Editing an antibody Fv against a molybdopterin synthase subunit

The target is the molybdopterin synthase sulfur carrier subunit from Betaproteobacteria.

Target sequence (residues named without a prefix): MPKINLRLFALLREQTGVDRESLQTSAQSVAALRAELVQRGGAWASLQESARFKAAINQTLAGEDHAIQDGDEVAFFPPVTGG

Starting Fv (heavy chain H: and light chain L:, each numbered sequentially): VH: QVQLKQSGPGLVQPSQSLSITCTVSGFSLTSYFVHWVRQSPGKGLEWLGVITVDDFKVYNTPFTSRLSINKDNSKSQVFFKMNSLQSNDTAIYYCARVFDESDDSFGYWGQGTLVTVSA VL: DILLTQSPVILSVSPGERVSFSCRASQSIGDNLHWYQQRTNGSPRLLIKYASELVSGIPSRFSGSGSGTDFTLSINSVESEDIADYYCQQNDFFSATFGAGTKLELK

Predicted complex (target, then binder):
Amino acid sequence: MPKINLRLFALLREQTGVDRESLQTSAQSVAALRAELVQRGGAWASLQESARFKAAINQTLAGEDHAIQDGDEVAFFPPVTGG
Amino acid sequence: QVQLKQSGPGLVQPSQSLSITCTVSGFSLTSYFVHWVRQSPGKGLEWLGVITVDDFKVYNTPFTSRLSINKDNSKSQVFFKMNSLQSNDTAIYYCARVFDESDDSFGYWGQGTLVTVSA
Amino acid sequence: DILLTQSPVILSVSPGERVSFSCRASQSIGDNLHWYQQRTNGSPRLLIKYASELVSGIPSRFSGSGSGTDFTLSINSVESEDIADYYCQQNDFFSATFGAGTKLELK
């Protein structure tokens, strides 16, 4: 199974308590990974709103269909402010 | 008051690098992201990338291989560097900030830096 | 990718006339649509955010409407200082994208 490096920022980081996580996942796309993380419940459920939390793979903006590969850094971040 | 003031070159030779400094005042780089947008005759306004308060960078796909955004919080400066410029990179380059924490509209813009890549 | 199509390319009007600018999104973006004015040699200036919210300091002759895919910016009585290019922008899908603009000019 691919192993990825998850990064969270801003409110999502604050509410989940996670800024970095090494994760083994069978998710093949951003959408699949988002759905997997949402299933953790609690603060993770806010990731359902993909417009509110955009994704980047290896510092490049990534759409929902973008593939996930072993060793990727996958970030979720709000598009507007770090506040 | 919130201001973004830009510096940097106006004329660049092909395949050279572009460097622009955006100096901000009236807000902290630890509180707001800084975005970069360019405006060219061929493609109009294009979002290039962003640097977050935590120094994380996100680049638009066409620019990932040659764009680097950095900052110095203590100097209130954001640094934009793009390598391997060609003639279609001729544009006005802007740094920008969102209107406030809850908005995703660009409320504050630098004055722009005209970059002309000679043929 | 989401596309924003602005029409017309050029609006030619006399002072005091009402004008409307159209922006159409290729997919529904709710109300996540912003309008900017750009005068010659100037930076973009935010006028309307979230389709209809007038930004503080912008003259009340400007207004915005629409949701989903069809959006309108209006100036109810054009003044000479309104001569500029006008752009719509969304940030709901993928990356921020901008329309190609509509030029407002005087007859």

All structures and outcomes described here are computed predictions, plausible but untested by experiment.

The backbone of L:N91, in CDR-L3, forms a hydrogen bond with target K54. Would you expect L:N91R to loosen the binder's hold?

Prediction: No, the modelled hold is about the same, and the starting design stays. Arginine bonds to the backbone of G83 instead, and H:F33, H:H35 and H:V98 also reach that residue. However, H:F33 loses T81 and H:V58 loses A56 and F77, so gains and losses may cancel.

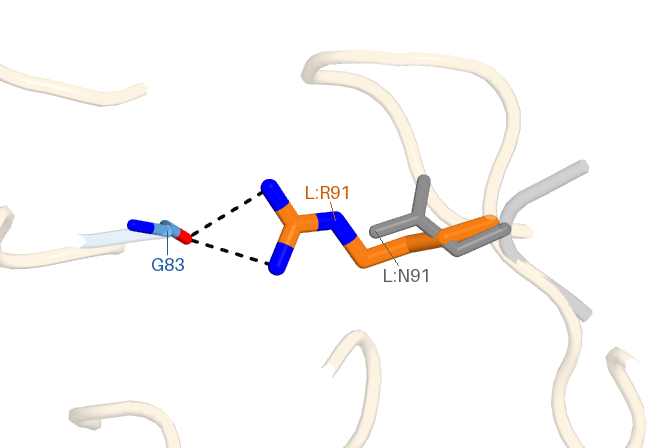
L:N91R near target G83, with the old binder laid onto the new pose and the old side chain gray, the new one orange and the target blue. Dashes in these pictures mark polar contacts in a single prediction; the text goes by what most predictions agree on, which may be fewer bonds.

H:D103, in CDR-H3, only grazes V80. Would dropping H:D103W from the panel mean missing a better binder?

Prediction: No, drop it; predicted binding declines. The mutant cannot be placed reliably on the target, so contacts offer no explanation.

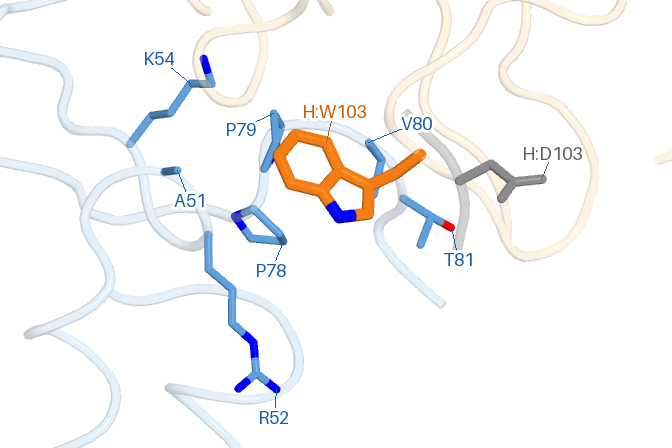
H:D103W laid onto the earlier design's pose, near target A51, R52, K54 and P78 to T81.

H:F56, in CDR-H2, rests against F9, Q59 and A75. If the design acquires H:F56Y, which way does binding move?

Prediction: Probably nowhere, so phenylalanine stays. Tyrosine keeps those contacts and adds packing and a hydrogen bond with E73. The new bond may only repay the cost of stripping water from the two polar groups.

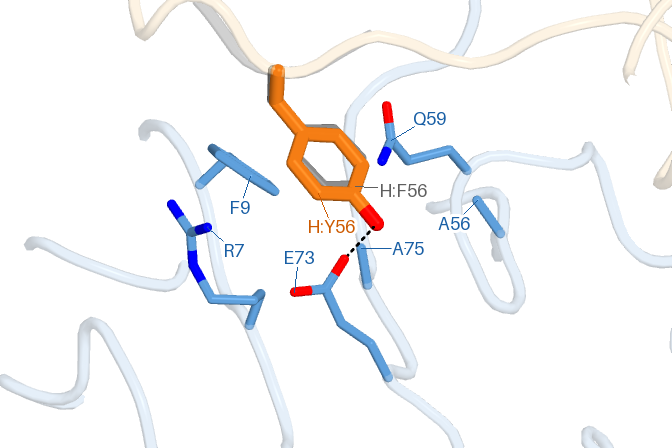
H:F56Y among target R7, F9, A56, Q59, E73 and A75.

H:K57, in CDR-H2, makes glancing contact with Q59. Does H:K57L improve complementarity with the target?

Prediction: No, modelled binding worsens, and lysine is retained. No dependable bound structure emerges for this mutant, which leaves the cause open.

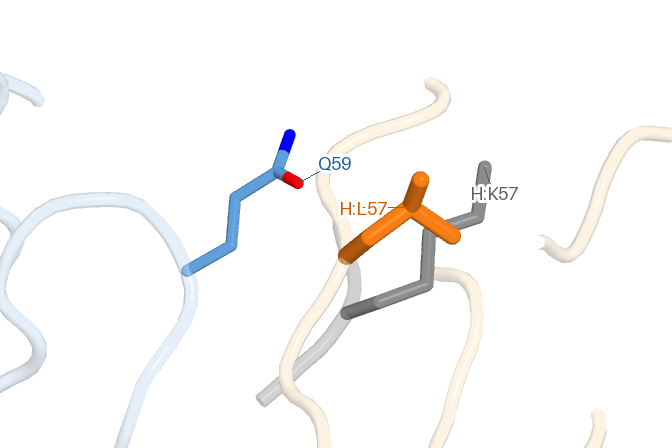
H:K57L beside target Q59.

L:F94, in CDR-L3, lies against L61, A62 and G63, and its backbone bonds to K54. What does L:F94I do to binding?

Prediction: It enhances computed binding, and this mutant becomes the best design so far. Isoleucine touches L61 and G63, while the backbone of L:D92 takes over the bond to K54. A smaller aliphatic side chain may fit this target loop more comfortably than a flat ring.

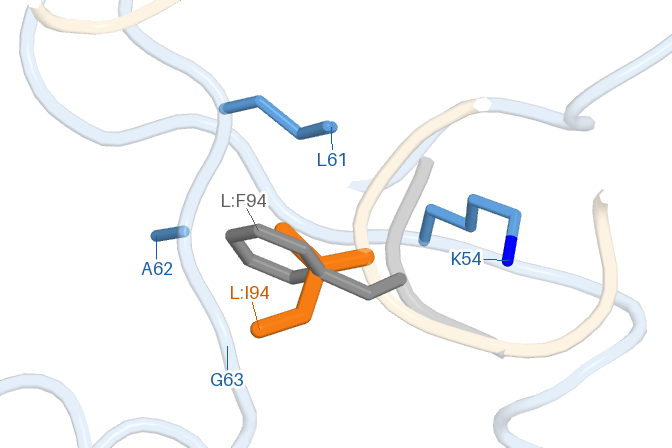
L:F94I with target K54, L61, A62 and G63.

In the best design so far, L:N91 has no consistent contact with the target. Would you expect L:N91E to loosen the hold?

Prediction: Yes, the predicted hold loosens, and the edit is left behind. Glutamate finds no stable partner either. H:F56 gains E73 and F77, and H:T61 bonds to the L61 backbone, but L:D92 loses its bond to K54 and L:I94 comes off L61. The cost may be indirect, through a shift in how CDR-L3 sits.

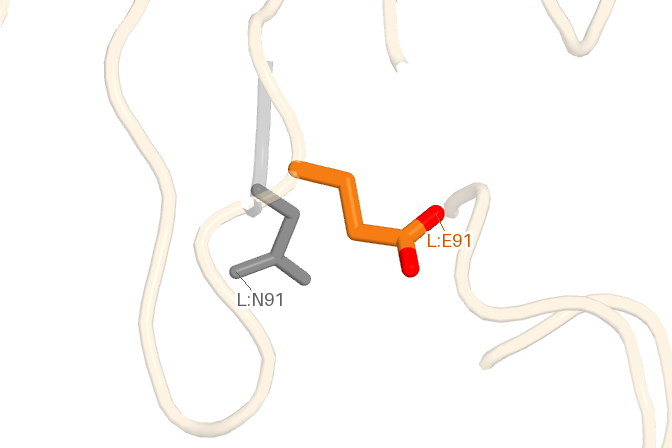
L:N91E, with the old binder laid onto the new pose and no target residue near enough to draw.

H:V58, in CDR-H2, nestles against A56, L61 and F77. Would passing over H:V58I mean missing a better binder?

Prediction: No, computed binding declines, so valine stays. Isoleucine keeps L61 and F77 but loses A56, and the bond from L:D92 to K54 disappears. This hydrophobic patch seems to have little room for even one more carbon.

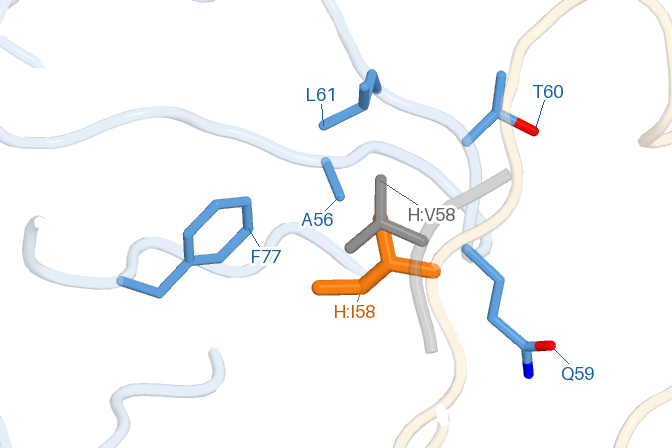
H:V58I among target A56, Q59, T60, L61 and F77.

H:F33, in CDR-H1, now touches V80 and T81 in the target's C-terminal tail. If the best design so far acquires H:F33Y, which way does binding move?

Prediction: Upward, most likely, and by a large margin, so the edit is carried forward with L:F94I. Tyrosine lies along P79, V80 and T81 and forms a hydrogen bond with the P78 backbone. Elsewhere, H:F56 gains A56 and the H:K57 backbone bonds to Q59. The hydroxyl probably anchors the tail through a backbone carbonyl while the ring preserves the packing.

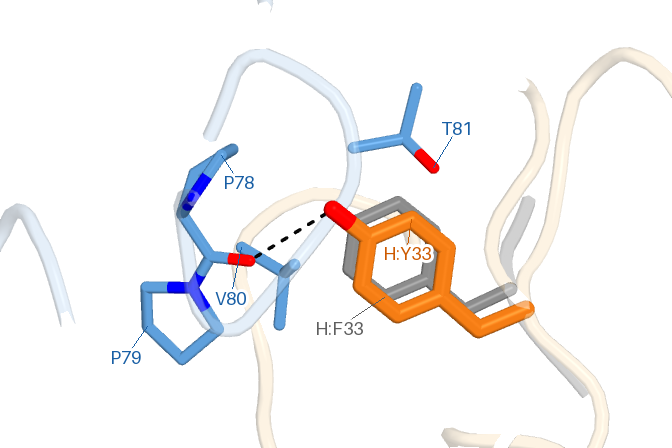
H:F33Y with target P78, P79, V80 and T81.

H:V58 still sits against A56, L61 and F77. Does H:V58W improve complementarity there?

Prediction: No, modelled binding is far worse, and the edit is discarded. The mutant's placement is too uncertain for contacts to be read. Crowding is a reasonable guess, since the much smaller step to isoleucine is also unfavorable.

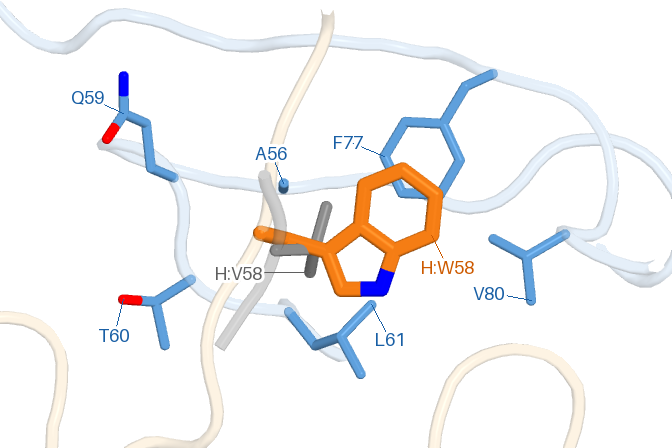
H:V58W near target A56, Q59, T60, L61, F77 and V80.

H:D54, in CDR-H2, touches F9 and forms a salt bridge with R13 on a target helix. How does H:D54M affect binding?

Prediction: It severely impairs predicted binding, so aspartate remains. Methionine still touches F9 but has no charge to pair with R13. H:Y33 gains packing against P78, while H:K57 loses its bond to Q59. The missing salt bridge is the likeliest cause.

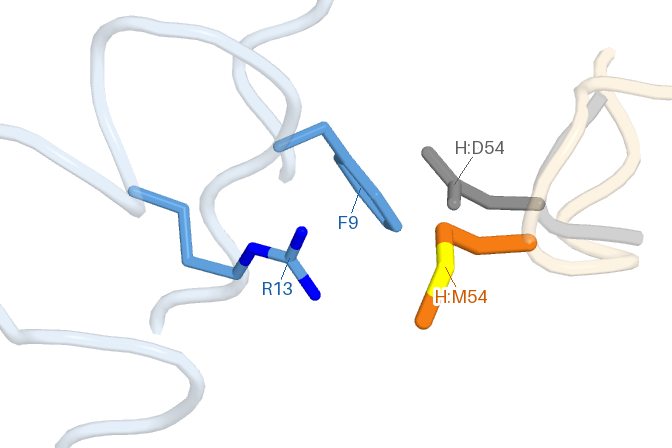
H:D54M with target F9 and R13.

H:S31, in CDR-H1, bonds to T81 through its backbone. Would you expect H:S31N to loosen the hold?

Prediction: No, the computed hold is essentially unchanged, and serine stays. Asparagine makes the same backbone bond, which suggests that the choice between these small polar side chains matters little.

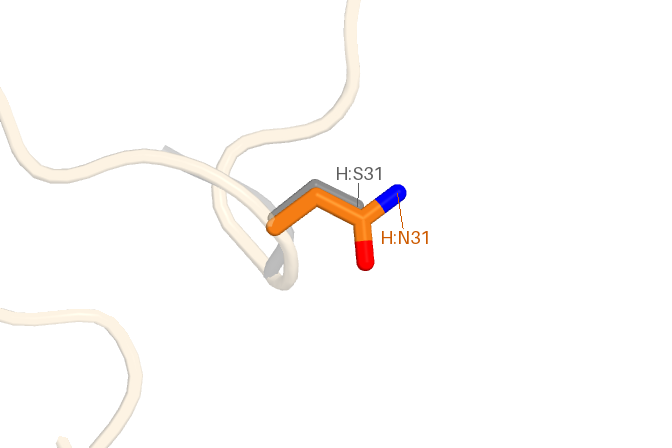
H:S31N, with no target residue close enough to be drawn.

H:F56 now contacts R7, F9, A56, Q59 and A75. Would leaving H:F56W off the panel mean missing a better binder?

Prediction: No, leave it off; expected binding falls steeply. Tryptophan adds E73 and F77 but gives up A56, and neighboring H:K57 loses its bond to Q59. Since tyrosine is tolerated, the site may accept a single ring, while a double ring displaces the loop.

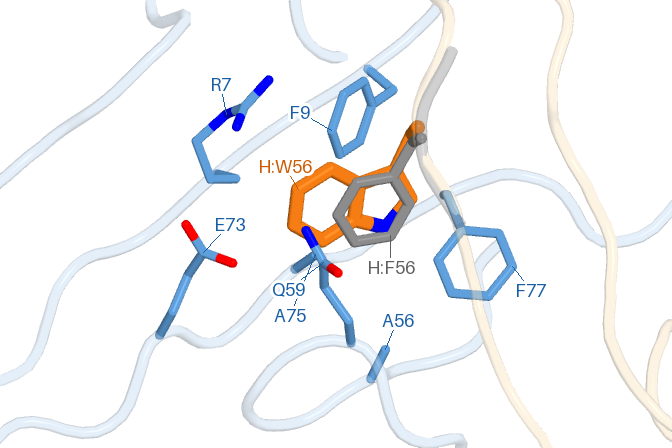
H:F56W among target R7, F9, A56, Q59, E73, A75 and F77.

H:Y33 bonds to the P78 backbone and lies along P79, V80 and T81. Suppose the design acquires H:Y33W: where does binding go?

Prediction: Sharply downward, most likely, so tyrosine is kept. Tryptophan touches only T81 and G82, with no bond to P78. H:F56 also loses R7 and A56, and H:K57 its bond to Q59. Together with the phenylalanine comparison, this suggests that a well-placed hydroxyl matters more here than ring area.

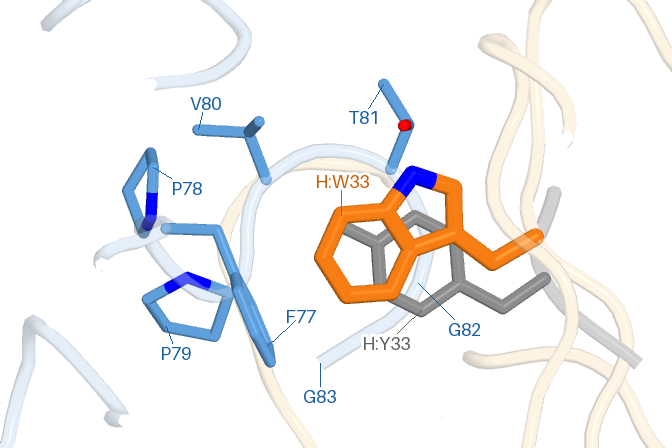
H:Y33W along target F77 to G83.

H:Y59, in CDR-H2, forms backbone-to-backbone hydrogen bonds with target Q59 and L61. Does H:Y59Q improve the fit?

Prediction: No, predicted binding worsens, and the edit is set aside. Glutamine preserves those bonds, but H:K57 loses its own to target Q59. The tyrosine ring may help hold this stretch of the binder in shape, though the contacts do not establish that.

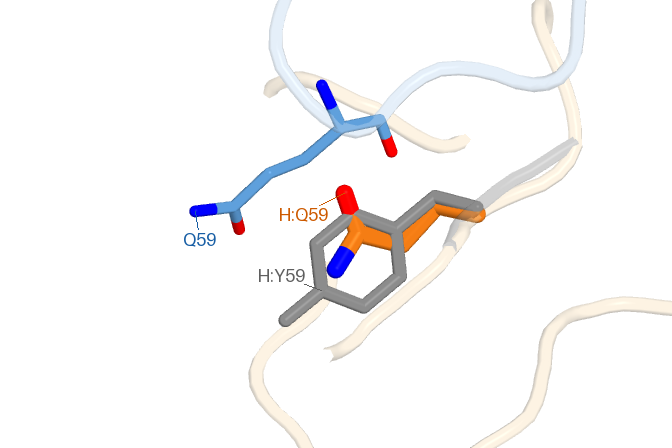
H:Y59Q beside target Q59.

H:V53, in CDR-H2, just brushes T81. What does H:V53D do to binding?

Prediction: It leaves modelled binding about the same and is not adopted. Aspartate's contact with T81 is equally faint, so the position is probably peripheral enough to take either a hydrophobic or a charged group.

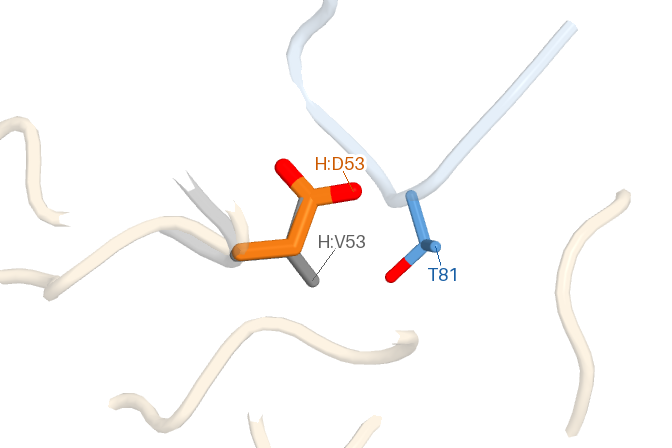
H:V53D beside target T81.

In the best design so far, L:I94 meets L61, F77 and P79. Would you expect L:I94L to loosen the hold?

Prediction: No, the predicted hold tightens, and the edit is carried forward. Leucine rests against L61 and A62, and its backbone bonds to K54. Moving the branch point away from the backbone may restore the seating that phenylalanine has here, without the bulk of the ring.

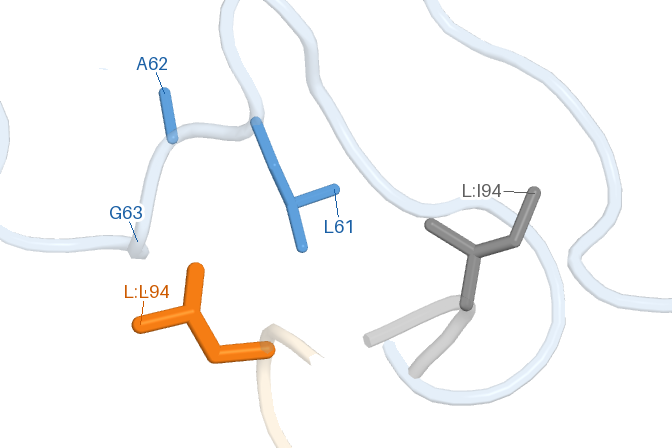
L:I94L near target L61, A62 and G63, with the old binder laid onto the new pose.

L:S95, in CDR-L3, is only marginally in contact with L61. Would dropping L:S95A mean missing a better binder?

Prediction: No, it is expected to bind about the same, so serine stays. Alanine also just skims L61, and the hydroxyl seems dispensable. L:L94 loses its packing with L61 and A62, and the contacts do not explain why that costs so little.

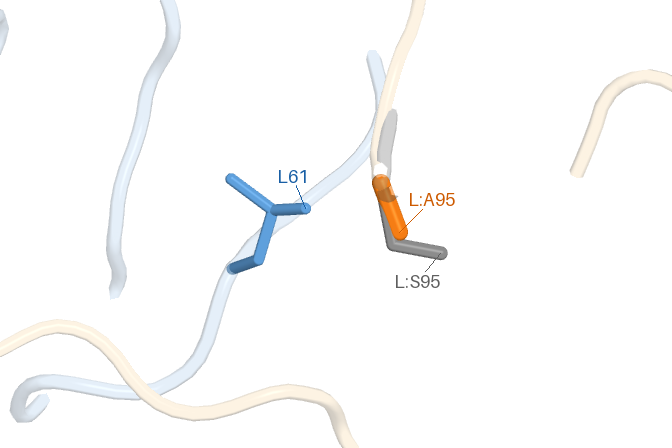
L:S95A beside target L61.

The best design overall carries H:F33Y and L:F94L, the latter reached by way of isoleucine, and is predicted to bind far better than the starting Fv. Its interface is modelled with confidence, with H:Y33 bonding to the backbones of both P78 and V80.

Final sequence: VH: QVQLKQSGPGLVQPSQSLSITCTVSGFSLTSYYVHWVRQSPGKGLEWLGVITVDDFKVYNTPFTSRLSINKDNSKSQVFFKMNSLQSNDTAIYYCARVFDESDDSFGYWGQGTLVTVSA VL: DILLTQSPVILSVSPGERVSFSCRASQSIGDNLHWYQQRTNGSPRLLIKYASELVSGIPSRFSGSGSGTDFTLSINSVESEDIADYYCQQNDFLSATFGAGTKLELK

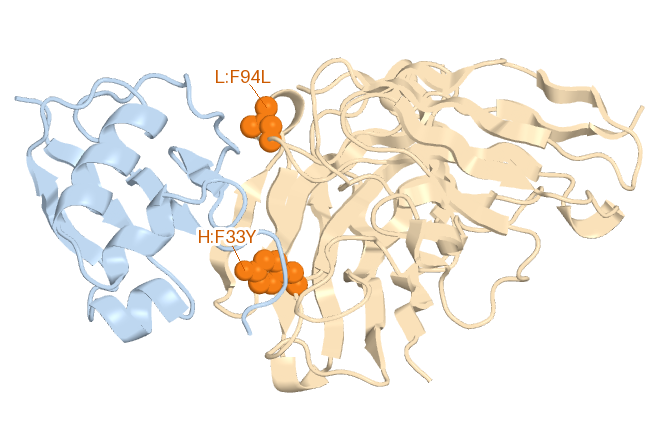
The whole final complex, with the target pale blue, the binder pale orange and the side chains that differ from the start as orange spheres.

Against this target, the predictions favor a binder that engages both the C-terminal tail and the surface around F9 and L61. They favor tyrosine at H:33, whose ring lies along the tail while its hydroxyl reaches the backbone. At L:94 they favor a medium-sized aliphatic side chain against L61 and A62, with leucine ahead of isoleucine and both ahead of phenylalanine.

CDR-H2 carries much of the remaining interface. There the predictions favor aspartate at H:54 to pair with R13, a single aromatic ring at H:56 against F9, and a compact valine at H:58 against A56, L61 and F77. H:K57 and H:Y59 are worth keeping even though their hydrogen bonds to the target use the backbone. H:31, H:53 and L:95 tolerate the edits tried but gain nothing from them.

The predictions argue against removing the charge at H:54, enlarging H:58 or placing glutamate at L:91. They also disfavor tryptophan at every position tested (H:33, H:56, H:58 and H:103), which suggests that this surface rewards close fit and well-placed polar groups more than added bulk.